User: How does this starting nanobody sit on its target, a KTSC domain?

Target: MYFYDKCLNQEIIMKKVKSSNISYIGYFESDSLLYICFNETESVYRYKNIPKSLYNKLMEAKSKGTFLSEKIKPFPKKYSYKKLKGGIYAR

Nanobody: QVQLQESGGGLVEAGGSLRLSCLGSGLISSIVAVGWFRQAPGKEREFVASIRRSGGRTNYADSVKGRFTISRDNAKNTVYLQMSSLKPEDTAVYYCAGLRRDRRLVWGQGTQVTVSS

In silico complex, binder last:
């Protein structure tokens, strides 16, 4: 699955994940950007300054929702985010 | 560099048909897929259809399945979007997009499609 980030002019690979509240996760390594698509939304949240090691821990986490809420969301100055519009598509 | 030029847009009544063309020029071998996106006034650009260069695999947004067909003519470096059973909701600027191997997109200028009721 894919998401187009207009600000970067970049197609992002979005991986389907098993989670109660997250449907897709993408990572754009060159810019350290994390993309989260939640189950109930049509939009994608982009988090900045996410090191590859932190992304790897998220992808390995037993509860990805809990990991996000405990390790990323509490630090909005470090990991600022933006709600992006557009949808996930098959290509 | 790659350049993309859309054509074939216009005014059409609901239920009608229209064929869009996307002509590629320049380093087109760098493009691994061609697609169509559209943007209605006040909305975000949305995916419509794509065709992969290798194998010719196609994909469609659910809103256009069964009504739109993407195809290509490699001899003309042209990708087509055949639109049938057009609805007012299909009114938008239609953009051709070329996907590069690095996943950056090359965009055409857009062509307006207006479907009147």
């Amino acid at each position: 699955m894919y998401f187009y980030d207009k600000c970067l002019n970049q197609e992002i690979i979005m991986k389907k994940v098993k989670s109660s509240n997250i449907s897709y996760i993408g990572y754009f390594e060159s810019d350290s950007l994390l993309y989260i698509c939640f189950n109930e939304t049509e939009s994608v949240y982009r988090y900045k300054n996410i090191p590859k090691s932190l992304y790897n821990k998220l992808m390995e986490a037993k509860s990805k929702g809990t990991f996000l809420s405990e390790k990323i969301k509490p630090f909005p100055k470090k990991y600022s985010y933006k709600k992006l519009k557009g949808g996930i598509y098959a290509r | 560099q790659v350049q993309l030029q859309e054509s074939g847009g216009g005014l059409v009544e609901a239920g009608g048909s229209l064929r869009l063309s996307c002509l590629g020029s320049g380093l087109i071998s760098s493009i691994v897929a061609v697609g169509w996106f559209r943007q209605a006034p006040g909305k975000e650009r949305e995916f419509v259809a794509s065709i992969r260069r290798s194998g010719g695999r196609t994909n469609y947004a659910d809103s256009v399945k069964g009504r739109f067909t993407i195809s290509r003519d490699n001899a003309k470096n042209t990708v087509y979007l055949q639109m049938s059973s057009l609805k007012p909701e299909d009114t938008a600027v239609y953009y051709c997009a070329g996907l590069r191997r690095d996943r950056r997109l090359v965009w055409g200028q857009g062509t307006q499609v207006t479907v009147s009721s």

Advisor: Its CDR3 runs along the target's strand at N9, Q10 and E11, while CDR2 meets the target's tail at A90 and R91. From the framework, F37 and F47 rest on target Y89, E44 on target K85, and W107 on target Y4. Numbering is sequential along each chain. All structures and effects here come from computation, not experiment.

User: What does the replacement R103->H do in CDR3?

Advisor: Binder R103 pairs backbones with target E11, forms a salt bridge to it and packs against target I13. With histidine, computed binding goes down sharply, and no reliable pose emerges. A short, mostly neutral ring probably cannot match arginine's reach and charge.

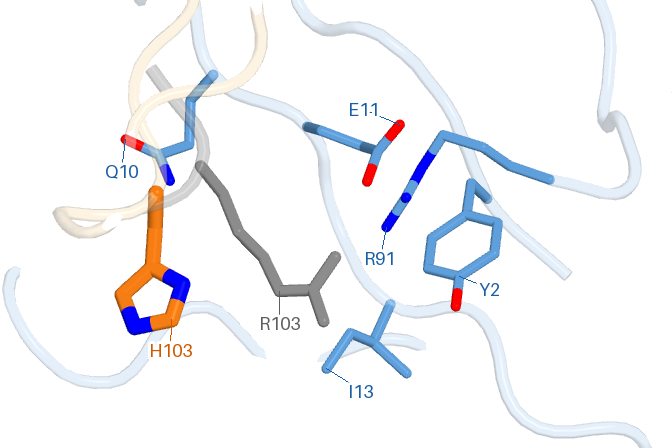
R103->H overlaid on the earlier pose near target E11 and I13, with the old side chain gray, the new one orange and target residues blue. These views use one predicted model apiece and draw its polar contacts as dashes; the text follows the consensus of the predictions, so the two can differ.

User: What about L99->K, R103->E and L105->N together?

Advisor: In CDR3, L99 touches target E11 and R91, R103 holds target E11, and L105 lies against target Y4. This step is predicted to diminish binding greatly, leaving no dependable pose. Glutamate may repel target E11, and both leucines give way to polar residues, but these effects cannot be separated.

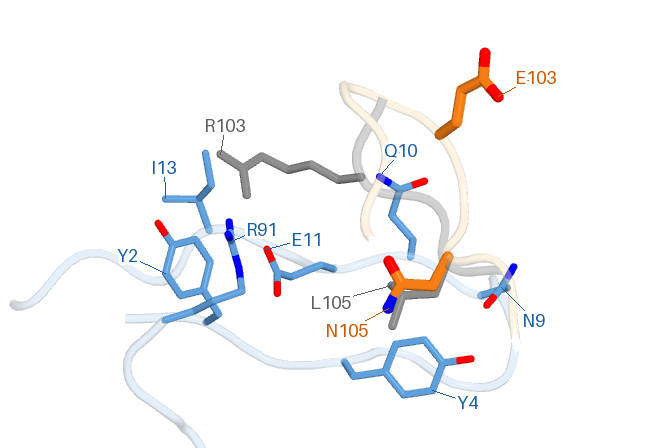
R103->E and L105->N overlaid on the earlier pose near target Y4, N9 and E11.

User: And L99->G alone?

Advisor: The leucine sits against target E11 and R91. Without it, computed binding goes far down and the placement becomes uncertain. Glycine probably leaves a cavity and loosens the loop.

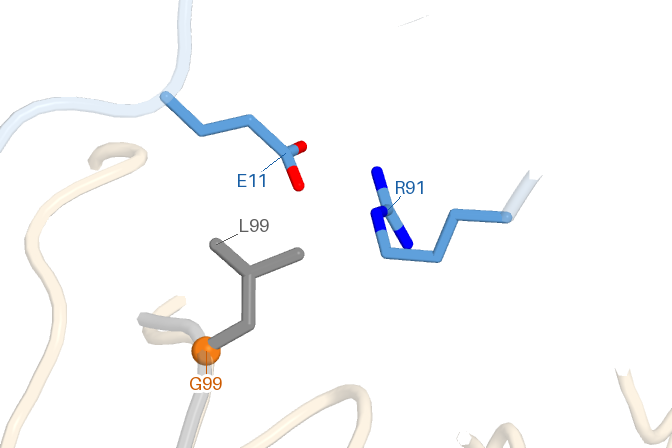
L99->G overlaid on the earlier pose beside target E11 and R91.

User: How do R52->V and R104->P fare?

Advisor: R52 in CDR2 hydrogen-bonds to the backbone of target R91, and R104 in CDR3 to that of target L8. The pair is predicted to diminish binding severely, with no trustworthy pose. Neither new side chain can donate those bonds, and proline may distort CDR3.

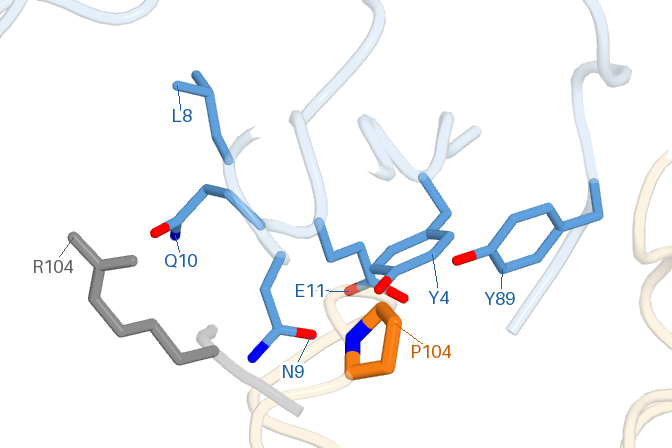
R104->P overlaid on the earlier pose near target L8, N9 and Q10.

User: What happens with R52->F, L99->P and D102->G?

Advisor: Binder R52 and L99 both contact target R91, and the backbone of D102 bonds to target Q10. Computed binding goes down steeply, and no clear pose remains. Proline and glycine could reshape CDR3, though no single replacement can be blamed.

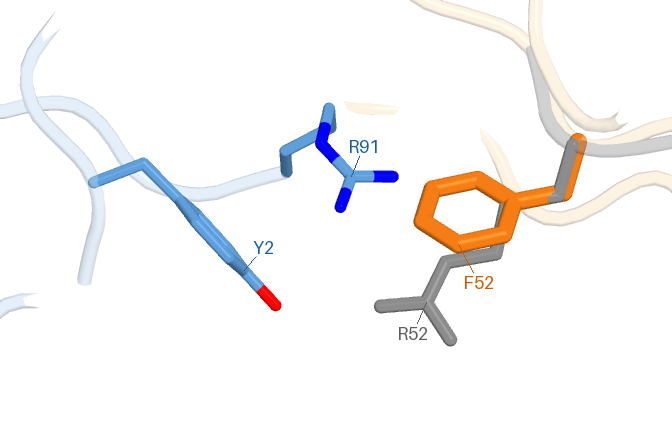
R52->F overlaid on the earlier pose near target Y2 and R91.

User: And R52->I by itself?

Advisor: The arginine bonds to target R91's backbone, despite their like charges. Isoleucine is predicted to diminish binding greatly, and the pose is unresolved. Any relief of repulsion seems outweighed by the lost bond or an awkward branched shape.

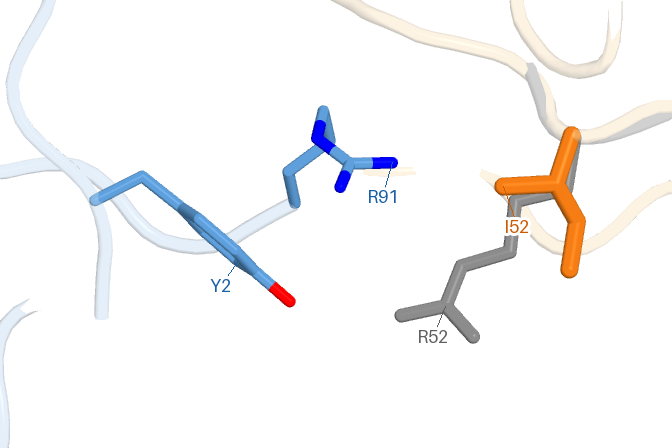
R52->I overlaid on the earlier pose near target Y2 and R91.

User: What does R103->S do?

Advisor: The arginine stretches across target E11 and I13. With serine, computed binding goes far down, without a reliable pose. As with histidine, the side chain is probably too short to cover that surface.

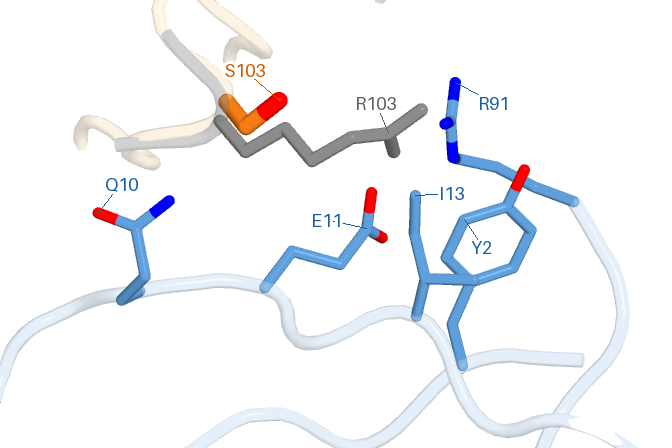
R103->S beside target E11 and I13.

User: What about L99->F with R103->K?

Advisor: Both old residues touch target E11, and R103 also lies near the like-charged target R91. Computed binding goes up, so this becomes the parent sequence, the best design so far and the base for further replacements.

Binder F99 keeps leucine's contacts and adds target Y89. K103 retains the backbone pairing and packing, but neither the salt bridge nor the close approach to R91. Elsewhere, binder S50 and L105 gain packing, while R104 and W107 lose hydrogen bonds to target L8 and N9. Better filling by the ring may help, although the replacements are not isolated.

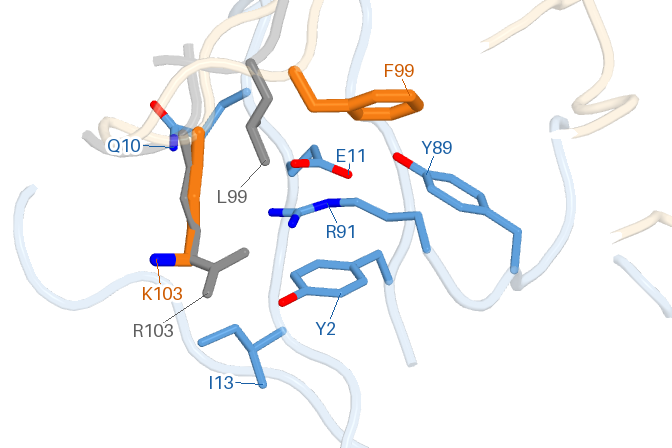
L99->F and R103->K among target E11, I13, Y89 and R91.

User: How do V32->D and L105->N affect that parent sequence?

Advisor: V32 in CDR1 only grazes target R91, while L105 packs against target Y4 and E11 and bonds through its backbone to target N9. This step is predicted to diminish binding strongly, leaving the placement uncertain. Losing leucine's nonpolar contact is a plausible cause, but aspartate may contribute.

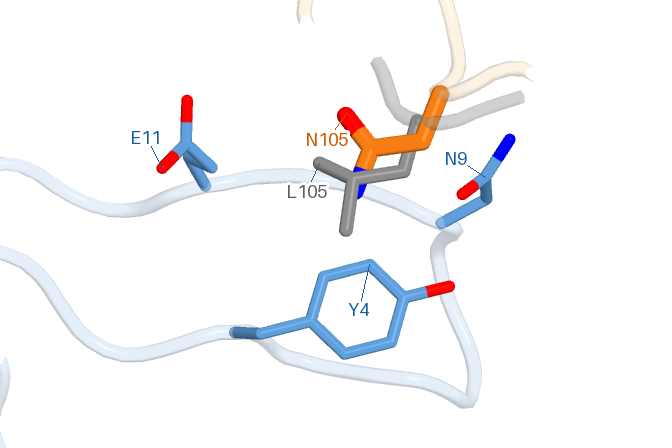
L105->N overlaid on the earlier pose near target Y4, N9 and E11.

User: And N59->F in CDR2?

Advisor: The asparagine rests on target A90 and R91. Phenylalanine is predicted to boost binding and joins the parent sequence. It touches the same residues, while binder S50 loses its packing on R91. A broad ring probably suits alanine's methyl group and arginine's hydrocarbon stem better than a small amide does.

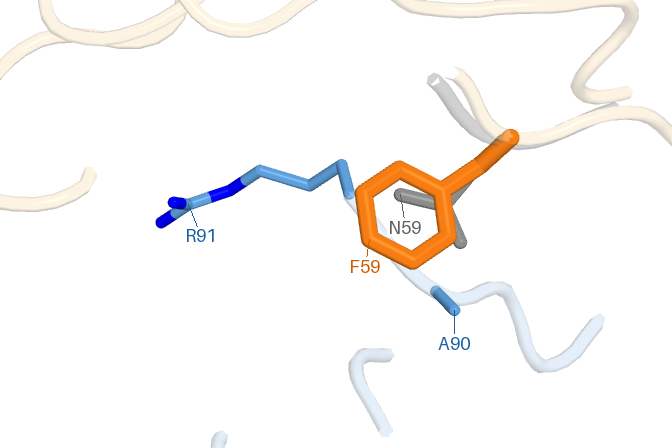
N59->F against target A90 and R91.

User: What comes of R101->L with K103->R?

Advisor: Binder R101 has no lasting target contact, and K103 now touches target Y2, E11 and I13. Computed binding is essentially unchanged, so the parent sequence stays. L101 also makes no steady contact, while R103 loses Y2 and adds a backbone bond to target Q10. Either long, positive side chain appears to serve at 103.

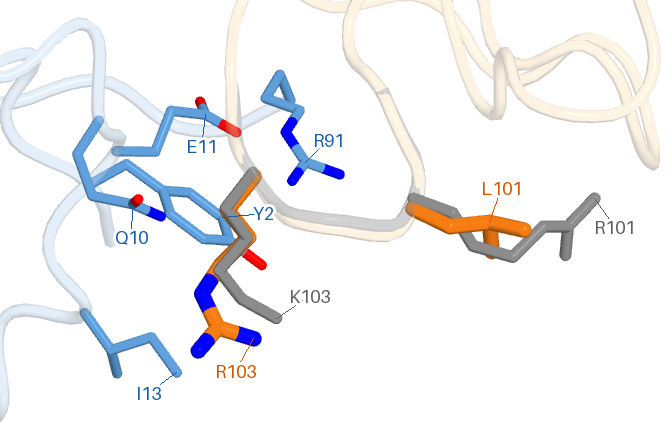
R101->L and K103->R with target Y2, Q10, E11 and I13.

User: What about S50->F, F59->N and K103->R?

Advisor: In CDR2, S50 brushes target A90 and R91, where F59 packs, while K103 lies along the target strand. Computed binding goes down sharply. F50 reaches R91, but binder N59 and R52 lose their hold on it; R103 keeps target E11 and I13. The new ring may displace the target's tail, and the step also undoes the favorable N59->F.

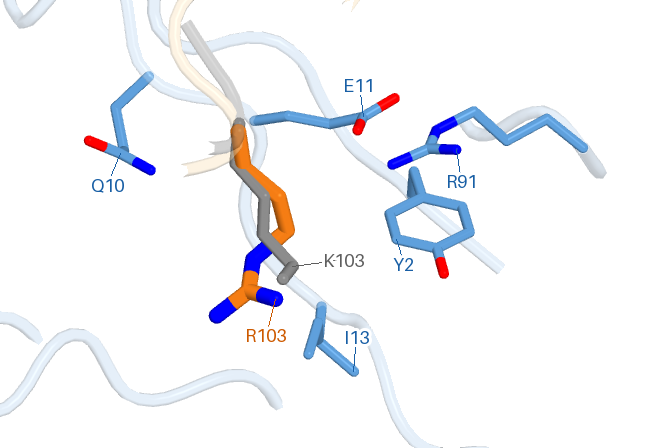
K103->R near target Y2, E11 and I13.

User: And S50->F alone?

Advisor: The small serine makes only glancing contact with target A90 and R91. Phenylalanine here is predicted to diminish binding greatly, and no dependable pose results. There is probably too little room for a ring beside the tail.

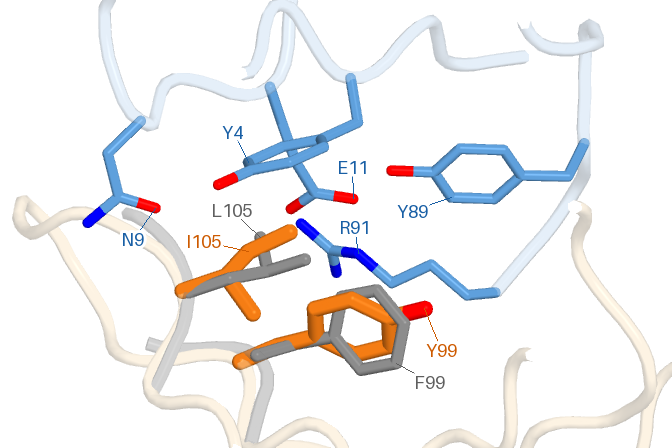
S50->F beside target A90 and R91.

User: What happens with F99->Y, R104->G and L105->I?

Advisor: Binder F99 contacts target E11, Y89 and R91, R104 again bonds to target L8's backbone in this parent sequence, and L105 covers target Y4. Computed binding goes far down, with no clear pose. An added hydroxyl, a looser backbone or altered branching could each disturb the fit.

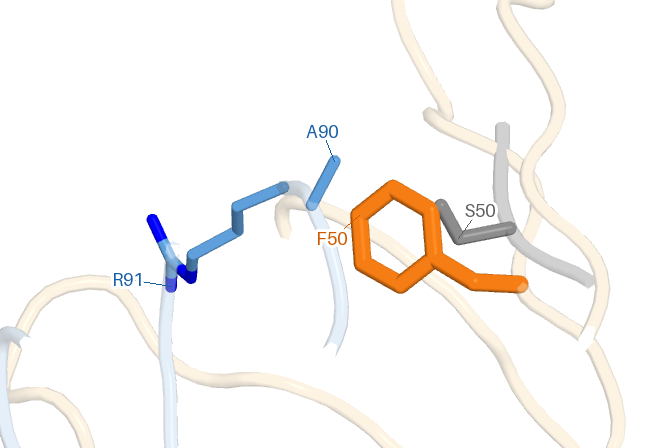
F99->Y and L105->I overlaid on the earlier pose near target Y4, E11 and Y89.

User: How do S50->H, F59->Q and F99->E fare?

Advisor: All three old residues adjoin target R91, and F99 also meets target E11 and Y89. The combination is predicted to diminish binding severely, and the pose is unresolved. Lost aromatic packing, crowding at 50 and a negative charge beside E11 are all possible causes.

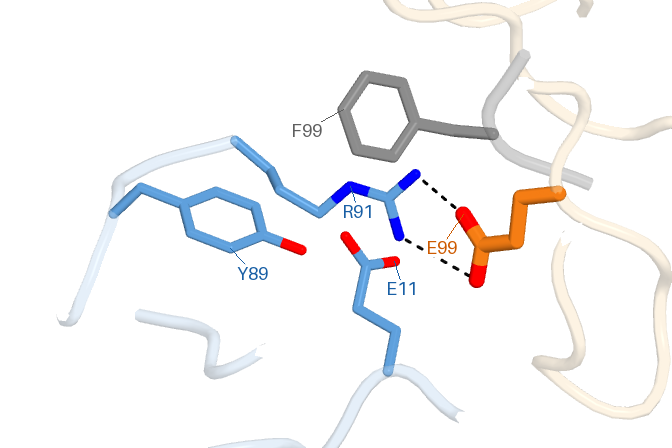
F99->E among target E11, Y89 and R91.

User: What about R52->L, F99->W and K103->R?

Advisor: Binder R52 bonds to and packs against target R91, F99 sits among target E11, Y89 and R91, and K103 touches target Y2, E11 and I13. Computed binding goes up, and all three enter the parent sequence.

W99 gives up Y89 but keeps the other packing and hydrogen-bonds to E11. L52 only skims R91, and R103 keeps E11 and I13. Binder F47 gains contact with R91 and W107 regains its bond to target N9, while L105 leaves E11. Tryptophan's combination of bulk and a hydrogen-bond donor may explain the gain, though this step does not isolate it.

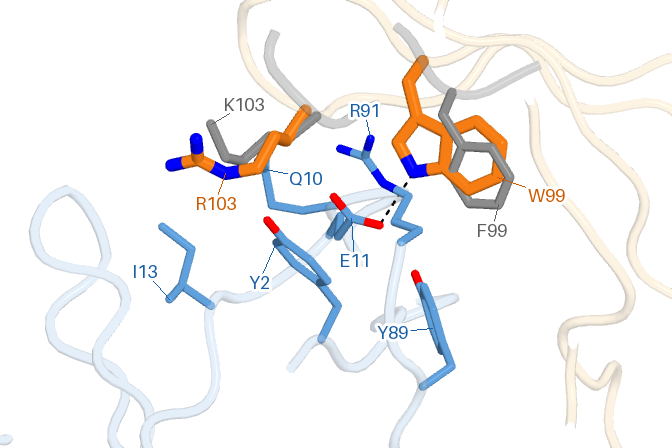
F99->W and K103->R among target E11, I13, Y89 and R91.

User: What does W99->N do?

Advisor: The tryptophan bonds to target E11 and packs against it and target R91. With asparagine, computed binding goes down steeply and no reliable pose remains. Asparagine can donate hydrogen bonds too, so reach and bulk probably matter here.

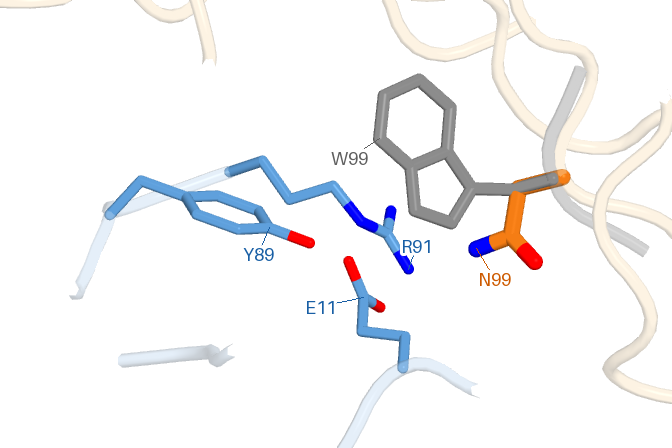
W99->N overlaid on the earlier pose near target E11, Y89 and R91.

User: And L52->V with R104->P?

Advisor: Binder L52 lightly touches target R91, as R104 does target L8, N9 and Q10. The pair is predicted to diminish binding greatly, leaving the placement uncertain. Such faint contacts hardly explain this. Proline may bend the backbone along the target strand, or valine's branching may fit poorly.

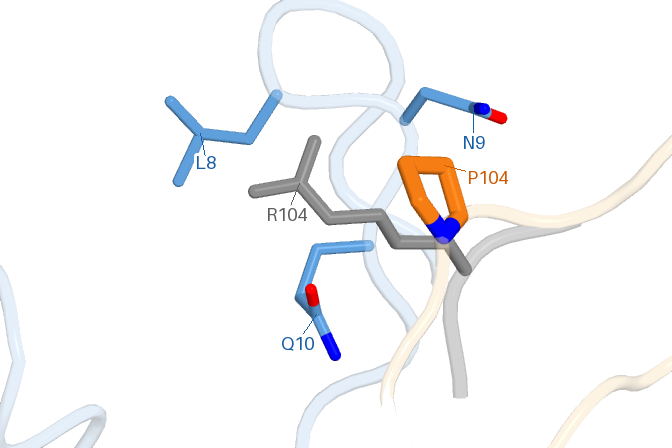
R104->P overlaid on the earlier pose near target L8, N9 and Q10.

User: What about R104->K?

Advisor: The arginine just brushes target L8, N9 and Q10. Computed binding holds about level, and the parent sequence is kept. Lysine hydrogen-bonds to L8's backbone and to Q10, and packs against Q10. These bonds may merely replace ones to water.

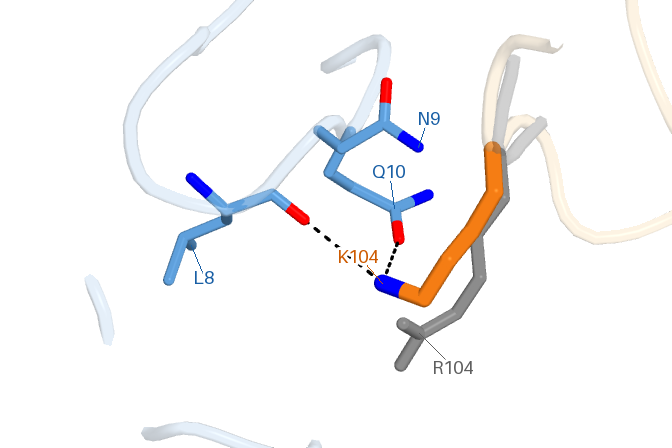
R104->K beside target L8, N9 and Q10.

User: Which design is best overall?

Advisor: The one carrying R52->L, N59->F and L99->W relative to the start, with arginine restored at 103. Its computed binding is far above the starting design's, and its interface is predicted with confidence.

Sequence: QVQLQESGGGLVEAGGSLRLSCLGSGLISSIVAVGWFRQAPGKEREFVASILRSGGRTFYADSVKGRFTISRDNAKNTVYLQMSSLKPEDTAVYYCAGWRRDRRLVWGQGTQVTVSS

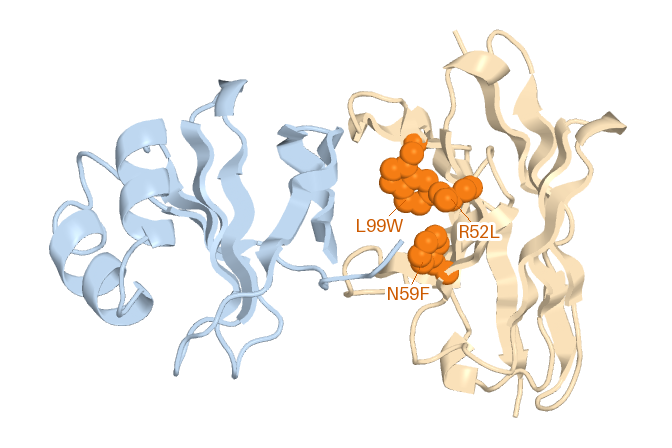
The whole final complex, with the target pale blue, the binder pale orange and side chains that differ from the start as orange spheres.

User: What does this target want from a binder?

Advisor: The predictions favor aromatic side chains around the target's tail: phenylalanine at binder 59 against A90 and R91, a large ring at 99 against E11 and R91, and framework F37 and F47 on Y89. Along the target strand, they favor CDR3 backbone hydrogen bonds and arginine or lysine at 103, with binder L105 and W107 retained against target Y4.

Binder 101 and 104 appear to tolerate leucine and lysine respectively, and leucine fits at 52, at least alongside W99. The predictions disfavor small residues at 99, short ones at 103, a bulky ring at 50 and isoleucine at 52. On the weaker evidence of combined replacements, they also disfavor valine at 52, proline in CDR3, asparagine at 105 and acidic residues facing target E11.